Nanobody variants against a DUF1488 family protein

Target, a DUF1488 family protein from Paraburkholderia: MSSIPLIWAAVPHNSDGVVFQIQLGRGLQRFHVSRRVLEDVFGLERKASDARQLELFYVHEQRILARASAKRSLASSATVSLQATDFGVSNDRERWERPSGIAHGLM

Starting nanobody, the binder, numbered sequentially along its chain: QVQLVETGGGLVQAGGSLRLSCAASGNISIIDVMGWFRQAPGKQRELVAAILDPDRINYADSVKGRFTISRDNTKGSVYLQMNSLKPEDTAVYYCAADSVDSTGSGFAYWGRGTQVTVSS

A model of the two together, with the target as the first chain:
């Protein structure tokens, strides 16, 4: 199974998470994972540096790209924001409290 | 605004090499990522390589080991060294640039392209 082609990833100038772009079939699609989603889903600490945000993105790259690719079917010409719900998390308080079932499966 | 101008295209025999250059002008301080795309007649445009910095480079699988992207941030320039060229590499090559703050789904800035033709 081929990997999803990540073109680039970087922290936007306002330090709010990670923006990235992937090539999907016939086009490019830009995505955003906010600092809040990194905190809620992936356990990012408060006031984490830009470098820390990127590090966490790359630790979870496969999961993030898989969810981004699945959301691409909405065919947007603008940046698509990934939400906690895209990762099967519906308003959980802490990321580390997510056993395999706490995200209620892949919703 | 940013303008991108590609140079270095041409005709080369299979197994040969070419070096593409792209110069950016205008408000180059907003450029965060640069890259090369290519489009052969009748095919969709595809990524060749993209670079933010020397530690964050991505290549298309079809060019890994043969092509090298590099960038001079102080000049707003990006380069593509193409070695071991194959007829399948024949395409118009486009320089592209983007900002992490852009709102569109594709790269925000594009050059007009330079033709690369690899003959058998």
């Amino acid at each position: 199974m081929s990997s999803i082609p990540l073109i680039w990833a970087a922290v936007p100038h306002n330090s709010d998470g990670v923006v990235f772009q992937i090539q999907l079939g016939r086009g490019l699609q830009r995505f955003h994972v906010s600092r809040r989603v990194l905190e809620d889903v992936f356990g990012l600490e408060r006031k984490a540096s830009d470098a820390r945000q990127l590090e966490l993105f790359y630790v979870h790259e496969q999961r993030i790209l898989a969810r981004a690719s699945a959301k691409r079917s909405l065919a947007s010409s603008a940046t698509v924001s990934l939400q906690a719900t895209d990762f099967g998390v519906s308003n959980d308080r802490e990321r580390w409290e997510r056993p395999s079932g706490i995200a209620h499966g892949l919703m | 605004q940013v303008q991108l101008v590609e140079t270095g295209g041409g005709l080369v025999q299979a197994g040969g090499s070419l070096r593409l250059s792209c110069a950016a002008s205008g408000n180059i301080s907003i450029i965060d990522v640069m890259g090369w795309f290519r489009q052969a007649p009748g095919k969709q445009r595809e990524l060749v390589a993209a670079i933010l910095d020397p530690d964050r480079i991505n290549y298309a699988d079809s060019v890994k080991g043969r092509f090298t992207i590099s960038r001079d941030n102080t000049k707003g320039s990006v380069y593509l060294q193409m070695n071991s060229l194959k007829p399948e590499d024949t395409a118009v090559y486009y320089c592209a640039a983007d900002s992490v703050d852009s709102t569109g789904s594709g790269f925000a800035y594009w050059g007009r392209g330079t033709q690369v033709t690899v003959s058998s």

All structures and binding outcomes here are computed predictions, not measurements.

1. There is reason to expect that M34F makes binding neither stronger nor weaker. Neither methionine nor phenylalanine at this CDR1 position keeps a steady contact with the target. Elsewhere, the binder's R56 settles against the target's L54, with no evident benefit. The starting sequence remains the best design so far.

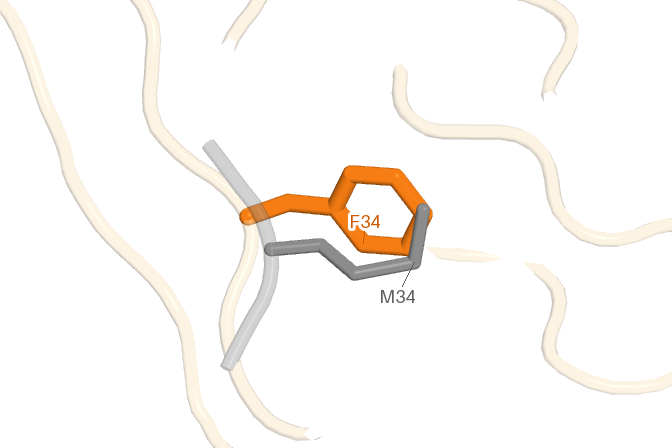
M34F, with no target residue near enough to draw; close-ups show the old side chain in gray, the new one in orange and target residues in blue. In every panel, a dashed line is a polar contact in that particular model; the text goes by what most predictions agree on, which may be fewer bonds.

2. In the V33W variant, the predicted bond with the target is far weaker than in the best design so far. The binder's V33, in CDR1, rests against the target's W8. With tryptophan there, the binder cannot be placed reliably, so its new contacts are unknown. The large indole may not fit where a compact valine does. V33 stays.

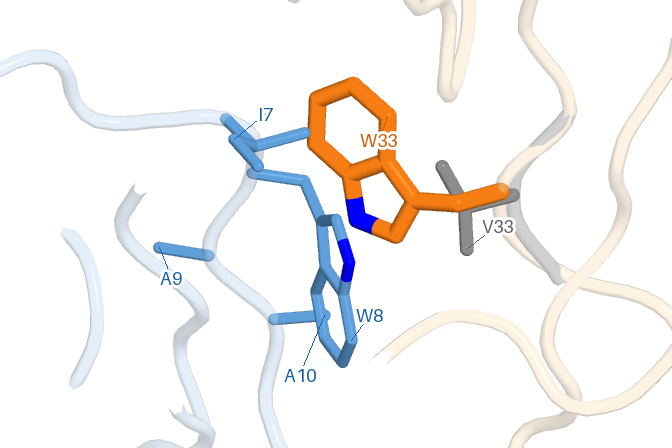
V33W, laid onto the earlier design's pose, with target residues I7, W8, A9 and A10.

3. Once V33F is made, the binder is expected to grip the target much more loosely. Again the valine's contact with target W8 gives way to an uncertain binding arrangement. Both aromatic replacements fare badly, which suggests that this spot needs a small side chain and that hydrophobicity alone is not enough. The swap is dropped.

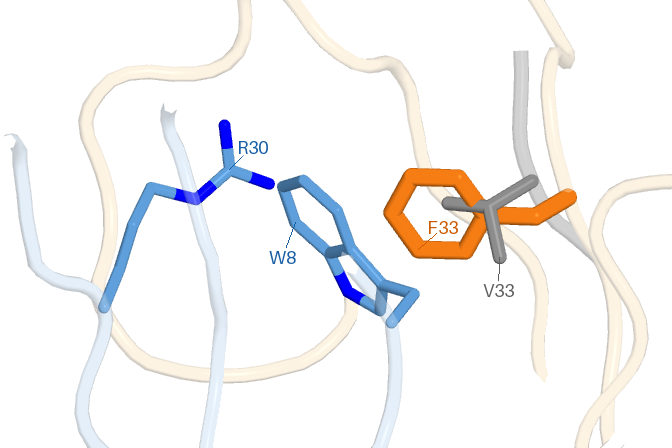
V33F with target residues W8 and R30.

4. The prediction for S102R is much stronger binding. This CDR3 residue hydrogen-bonds to target R30 through its backbone both before and after the swap, and the arginine brings a positive charge close to that of R30. Like charges normally repel, so the local contacts do not explain the gain.

The benefit may be indirect. Binder S105 gives up its backbone hydrogen bond to target Q21 and forms hydrogen bonds to target Q29 and the backbone of R30, while binder N58 comes to rest on target I7. S102R is carried forward in the new best design so far.

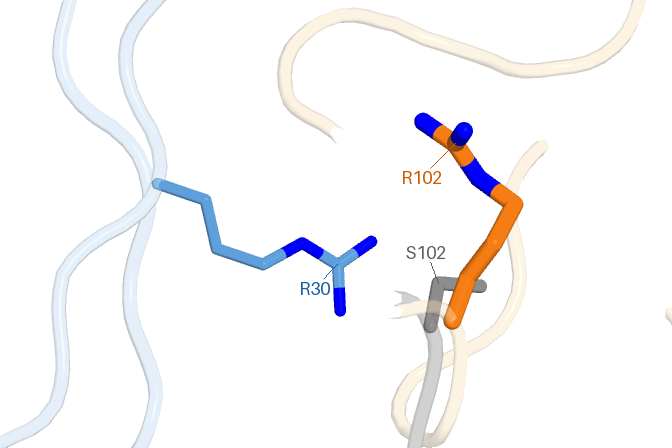
S102R with target residue R30.

5. In the G106I variant, the modelled bond is far weaker than in the best design so far. G106, in CDR3, makes a backbone hydrogen bond to target Q21, whereas isoleucine only grazes target Q21 and L28. Binder S105 takes up a backbone bond to Q21 but loses its bond to the target's R30 backbone, and binder D98 loses a hydrogen bond to Q21. Glycine can adopt backbone angles that a branched residue cannot, and the loop may depend on that freedom. G106 stays.

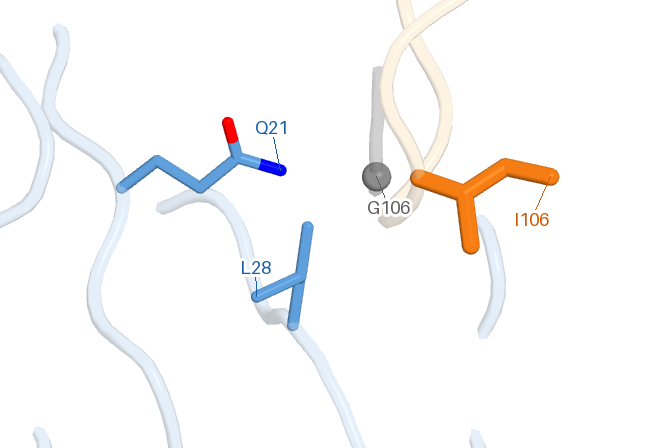
G106I with target residues Q21 and L28.

6. With D98L, the binder is predicted to hold the target far more loosely. D98, in CDR3, forms a salt bridge with target R30 and a hydrogen bond with target Q21. Leucine is similar in shape but can make neither interaction, and the variant yields no trustworthy model of the complex. Losing the charged partner for R30 is a likely cause. D98 is retained.

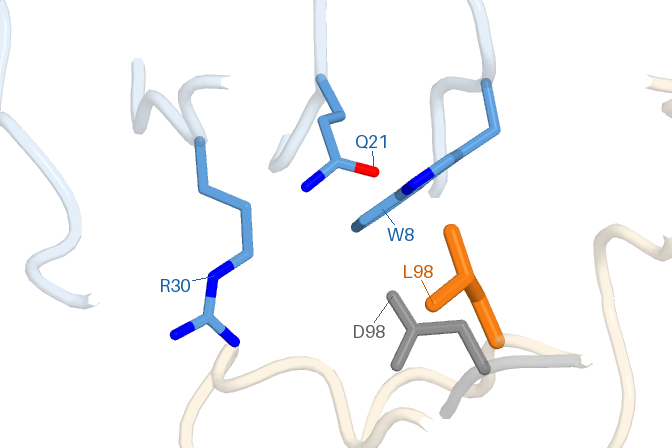
D98L with target residues W8, Q21 and R30.

7. There is reason to expect that N58F strengthens binding. In CDR2, the asparagine lies against target I7, while the phenylalanine covers both I7 and P5. A broad nonpolar ring plausibly suits these nonpolar side chains better than a small amide does.

The gain comes despite losses elsewhere: binder L47 no longer hydrogen-bonds through its backbone to target Q23, binder D98 lets go of target Q21, and binder F107 leaves target I7. The best design so far now carries S102R and N58F.

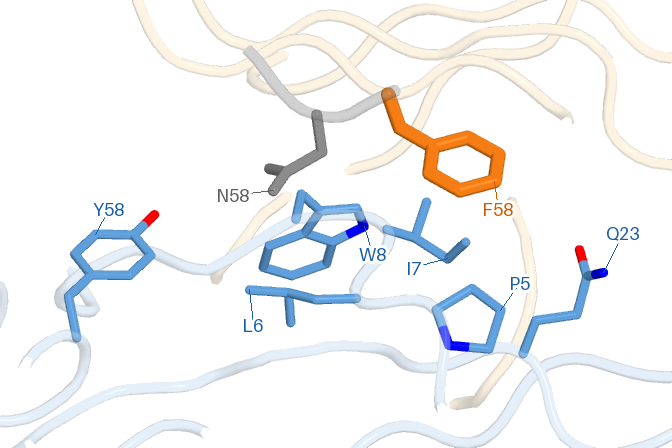
N58F with target residues P5, L6, I7, W8, Q23 and Y58.

8. In the D98Y variant, the computed bond with the target is far weaker. Tyrosine cannot reproduce the aspartate's salt bridge to target R30, and the binder's placement becomes uncertain. An aliphatic residue and a polar aromatic one have now fared alike here, pointing to a need for the negative charge, although their extra bulk may also matter. The swap is set aside.

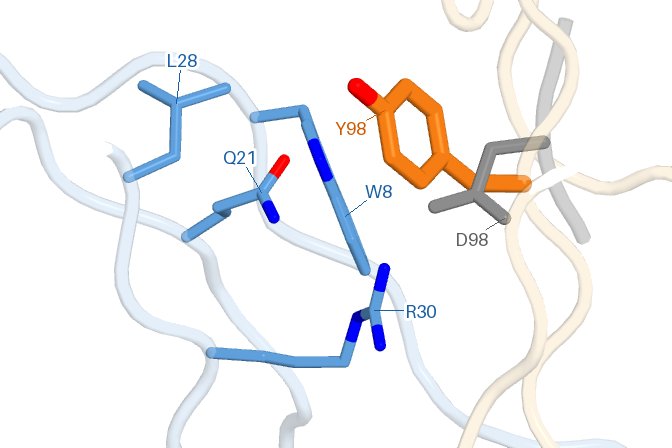
D98Y with target residues W8, Q21, L28 and R30.

9. Once G106R is made, the binder is expected to grip more loosely than the best design so far. The glycine's backbone hydrogen bond to target Q21 disappears, and the arginine finds no lasting partner. Binder S105 again picks up a backbone bond to Q21, while binder V100 loses contact with target P12. A long, flexible side chain seems to disturb the loop too, so glycine stays.

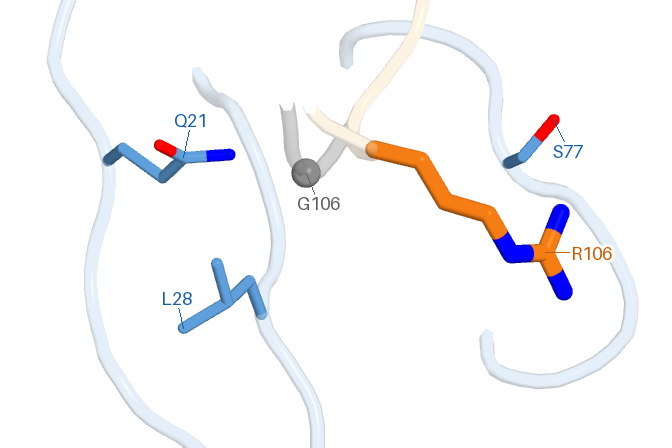
G106R with target residues Q21, L28 and S77.

10. F58I is predicted to weaken binding. Isoleucine keeps the contact with target I7 but no longer reaches P5. Binder D98 regains its hydrogen bond to target Q21 and binder F107 returns to I7, yet these do not make up the difference. Both asparagine and isoleucine miss P5, so the ring's reach is the likely advantage of F58, which is kept.

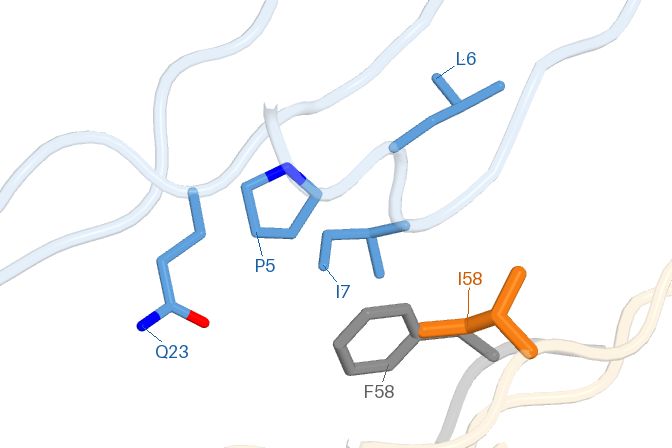
F58I with target residues P5, L6, I7 and Q23.

11. In the D101N variant, the predicted bond is about as strong as in the best design so far. D101, in CDR3, lies against target H13 and hydrogen-bonds to both its side chain and its backbone. Asparagine keeps the close contact without the hydrogen bonds. Those bonds and the negative charge appear to add little, perhaps because water can satisfy the same groups. The swap is not carried forward.

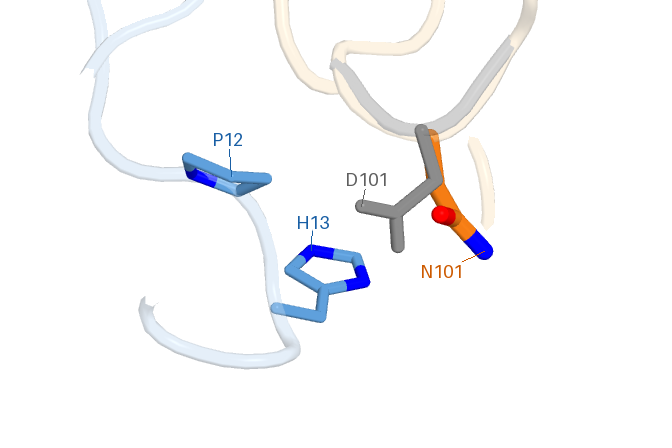
D101N with target residues P12 and H13.

12. With G106N, the modelled grip on the target loosens. Asparagine makes no stable contact, and the changes repeat those seen with arginine: the backbone bond to target Q21 passes from binder position 106 to S105, and binder V100 leaves target P12. Nonpolar, charged and neutral polar replacements all lose ground, suggesting that glycine's lack of a side chain is what suits this position. G106 remains.

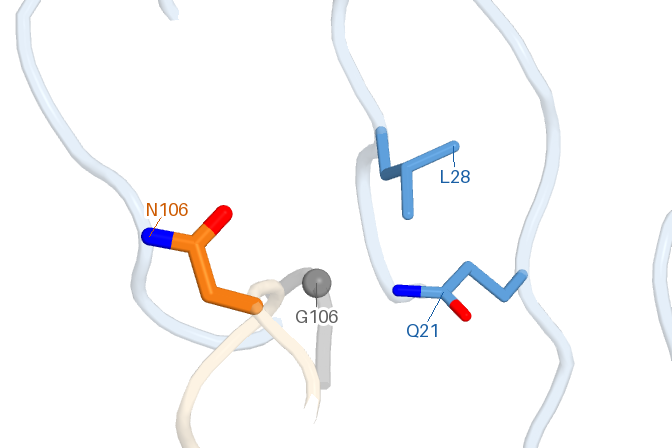
G106N with target residues Q21 and L28.

13. There is reason to expect that D101Y makes binding weaker. Tyrosine lies against target P12 and H13 and keeps the hydrogen bond to the H13 backbone, though not the one to its side chain. Asparagine lacks that bond at no apparent cost, so bulk is the likelier problem. As the ring arrives, binder V100 loses target P12 and binder L52 loses target W8. D101 stays.

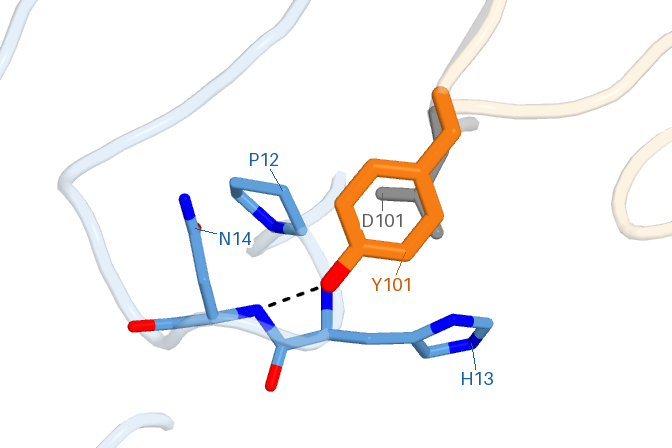
D101Y with target residues P12, H13 and N14.

14. In the D32L variant, the computed bond is far weaker than in the best design so far. D32, in CDR1, only brushes target H13. Leucine instead settles against target W8 and A10, while binder V100 loses its contact with W8. The new hydrophobic contact may come at the expense of a better one made by CDR3, although that exchange may not account for so large a drop. D32 is kept.

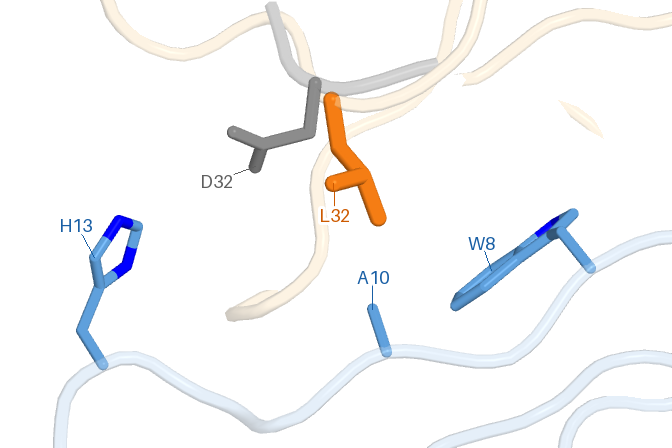
D32L with target residues W8, A10 and H13.

15. Once R56G is made, the binder is expected to grip about as tightly as before. R56, in CDR2, hydrogen-bonds to the backbone of target A9 and leans on target L54, and glycine keeps neither contact. These interactions seem dispensable, possibly because holding a flexible arginine still costs about as much as they return. The best design so far is unchanged.

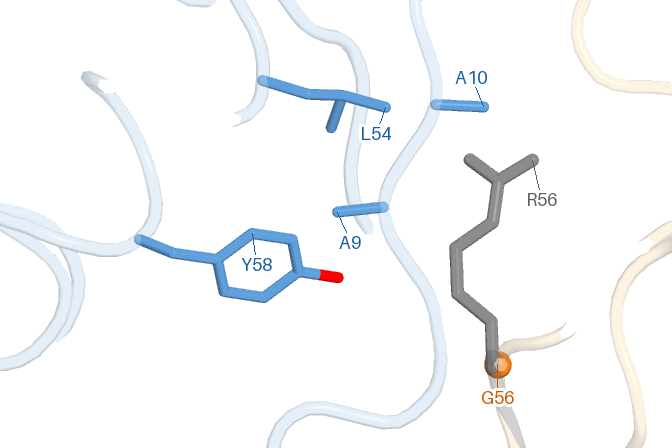
R56G with target residues A9, A10, L54 and Y58.

16. The prediction for F107L is much weaker binding. Both residues at this CDR3 position rest on target L28, and the losses appear earlier in the loop. Binder G104 loses its backbone hydrogen bond to target R30, and binder S105 loses its contact with target Q29 and its bond to the R30 backbone. The larger, flat ring may brace the loop in a way that leucine cannot. F107 stays.

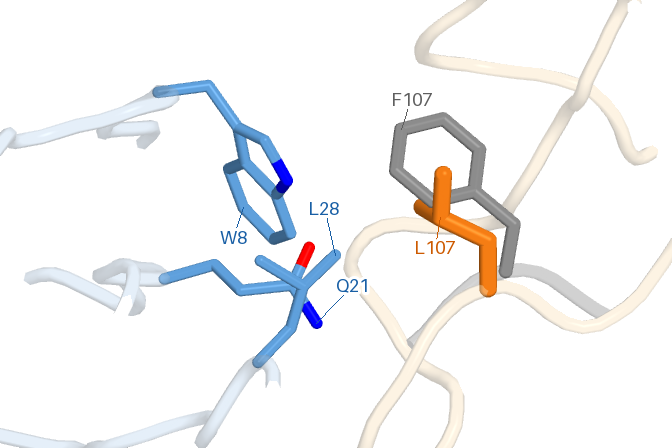
F107L with target residues W8, Q21 and L28.

17. In the R102D variant, the predicted bond is weaker than in the best design so far. The backbone hydrogen bond to target R30 persists and the clash of like charges is gone, but aspartate forms no salt bridge with R30. Binder V100 gains contact with target H13, and binder S105 bonds to target Q21 and the S76 backbone while losing the R30 backbone. Binder G106 also loses target Q21, and binder L52 loses target W8.

Of the residues tried at 102, only arginine comes with the bond from S105 to the R30 backbone, so loop arrangement may matter more here than charge pairing. R102 is retained.

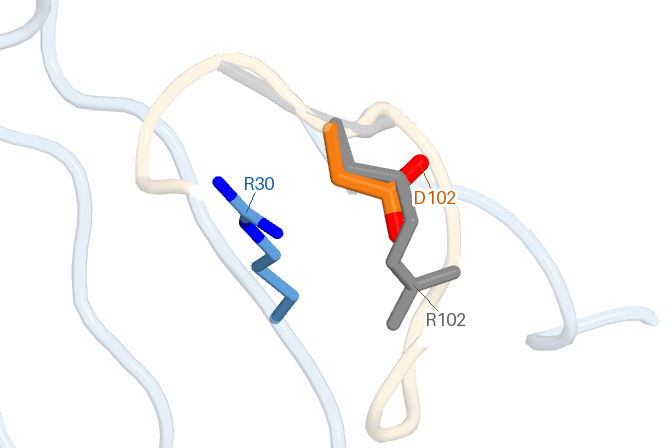
R102D with target residue R30.

18. With G104D, the binder is predicted to hold the target about as tightly as the best design so far does. Aspartate preserves this CDR3 position's backbone hydrogen bond to target R30 and adds no new contact. Unlike position 106, this one appears to have room for a side chain. With nothing gained, G104 stays.

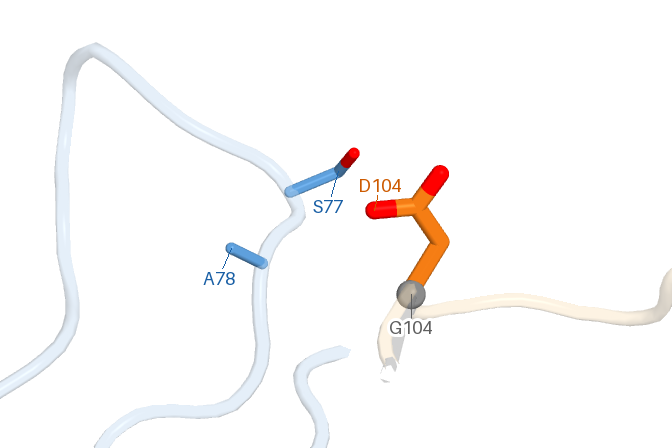
G104D with target residues S77 and A78.

19. There is reason to expect that D101Q leaves binding essentially unchanged. Glutamine still lies against target H13 and hydrogen-bonds to its backbone, losing only the bond to its side chain. Together with the asparagine and tyrosine variants, this suggests that a modest polar residue is enough here, charged or not. The swap is not adopted.

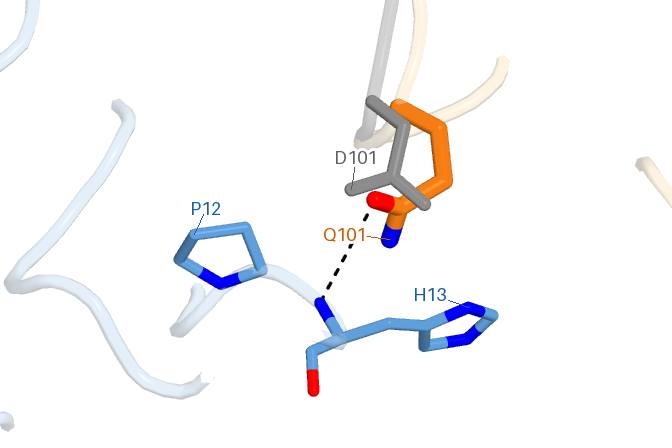
D101Q with target residues P12 and H13.

The best design overall carries S102R and N58F. It is predicted to bind far more strongly than the starting nanobody, and its interface is modelled with confidence.

Final sequence: QVQLVETGGGLVQAGGSLRLSCAASGNISIIDVMGWFRQAPGKQRELVAAILDPDRIFYADSVKGRFTISRDNTKGSVYLQMNSLKPEDTAVYYCAADSVDRTGSGFAYWGRGTQVTVSS

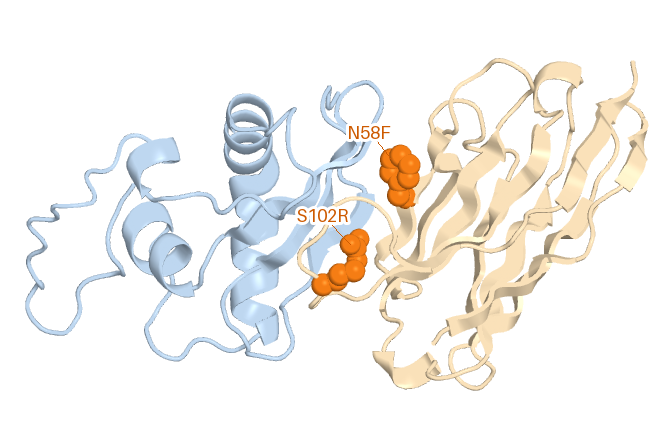
The whole final complex, with the target in pale blue, the binder in pale orange and the side chains that differ from the start as orange spheres.

Against this target, the predictions favor a CDR3 that surrounds target R30 with backbone hydrogen bonds and offers it a salt bridge from D98. The loop does best with glycine at 106 bonding to target Q21, phenylalanine at 107 on target L28, and arginine at 102, whose benefit seems indirect. Binder T103 and S105 extend the hydrogen bonding to target T79, S77 and Q29, though neither is varied here.

On the nonpolar stretch of the target, the predictions favor a compact valine at binder position 33 against W8, alongside binder L52 and V100, and an aromatic ring at 58 that spans target P5 and I7. Binder position 101 accepts aspartate, asparagine or glutamine beside target H13, and positions 34, 56 and 104 tolerate the swaps tried without gaining from them.

The predictions argue against aromatic bulk at binder positions 33 and 101, uncharged replacements for D98, a side chain at 106, leucine at 32, aspartate at 102, and trading the ring at 58 or 107 for a smaller aliphatic group.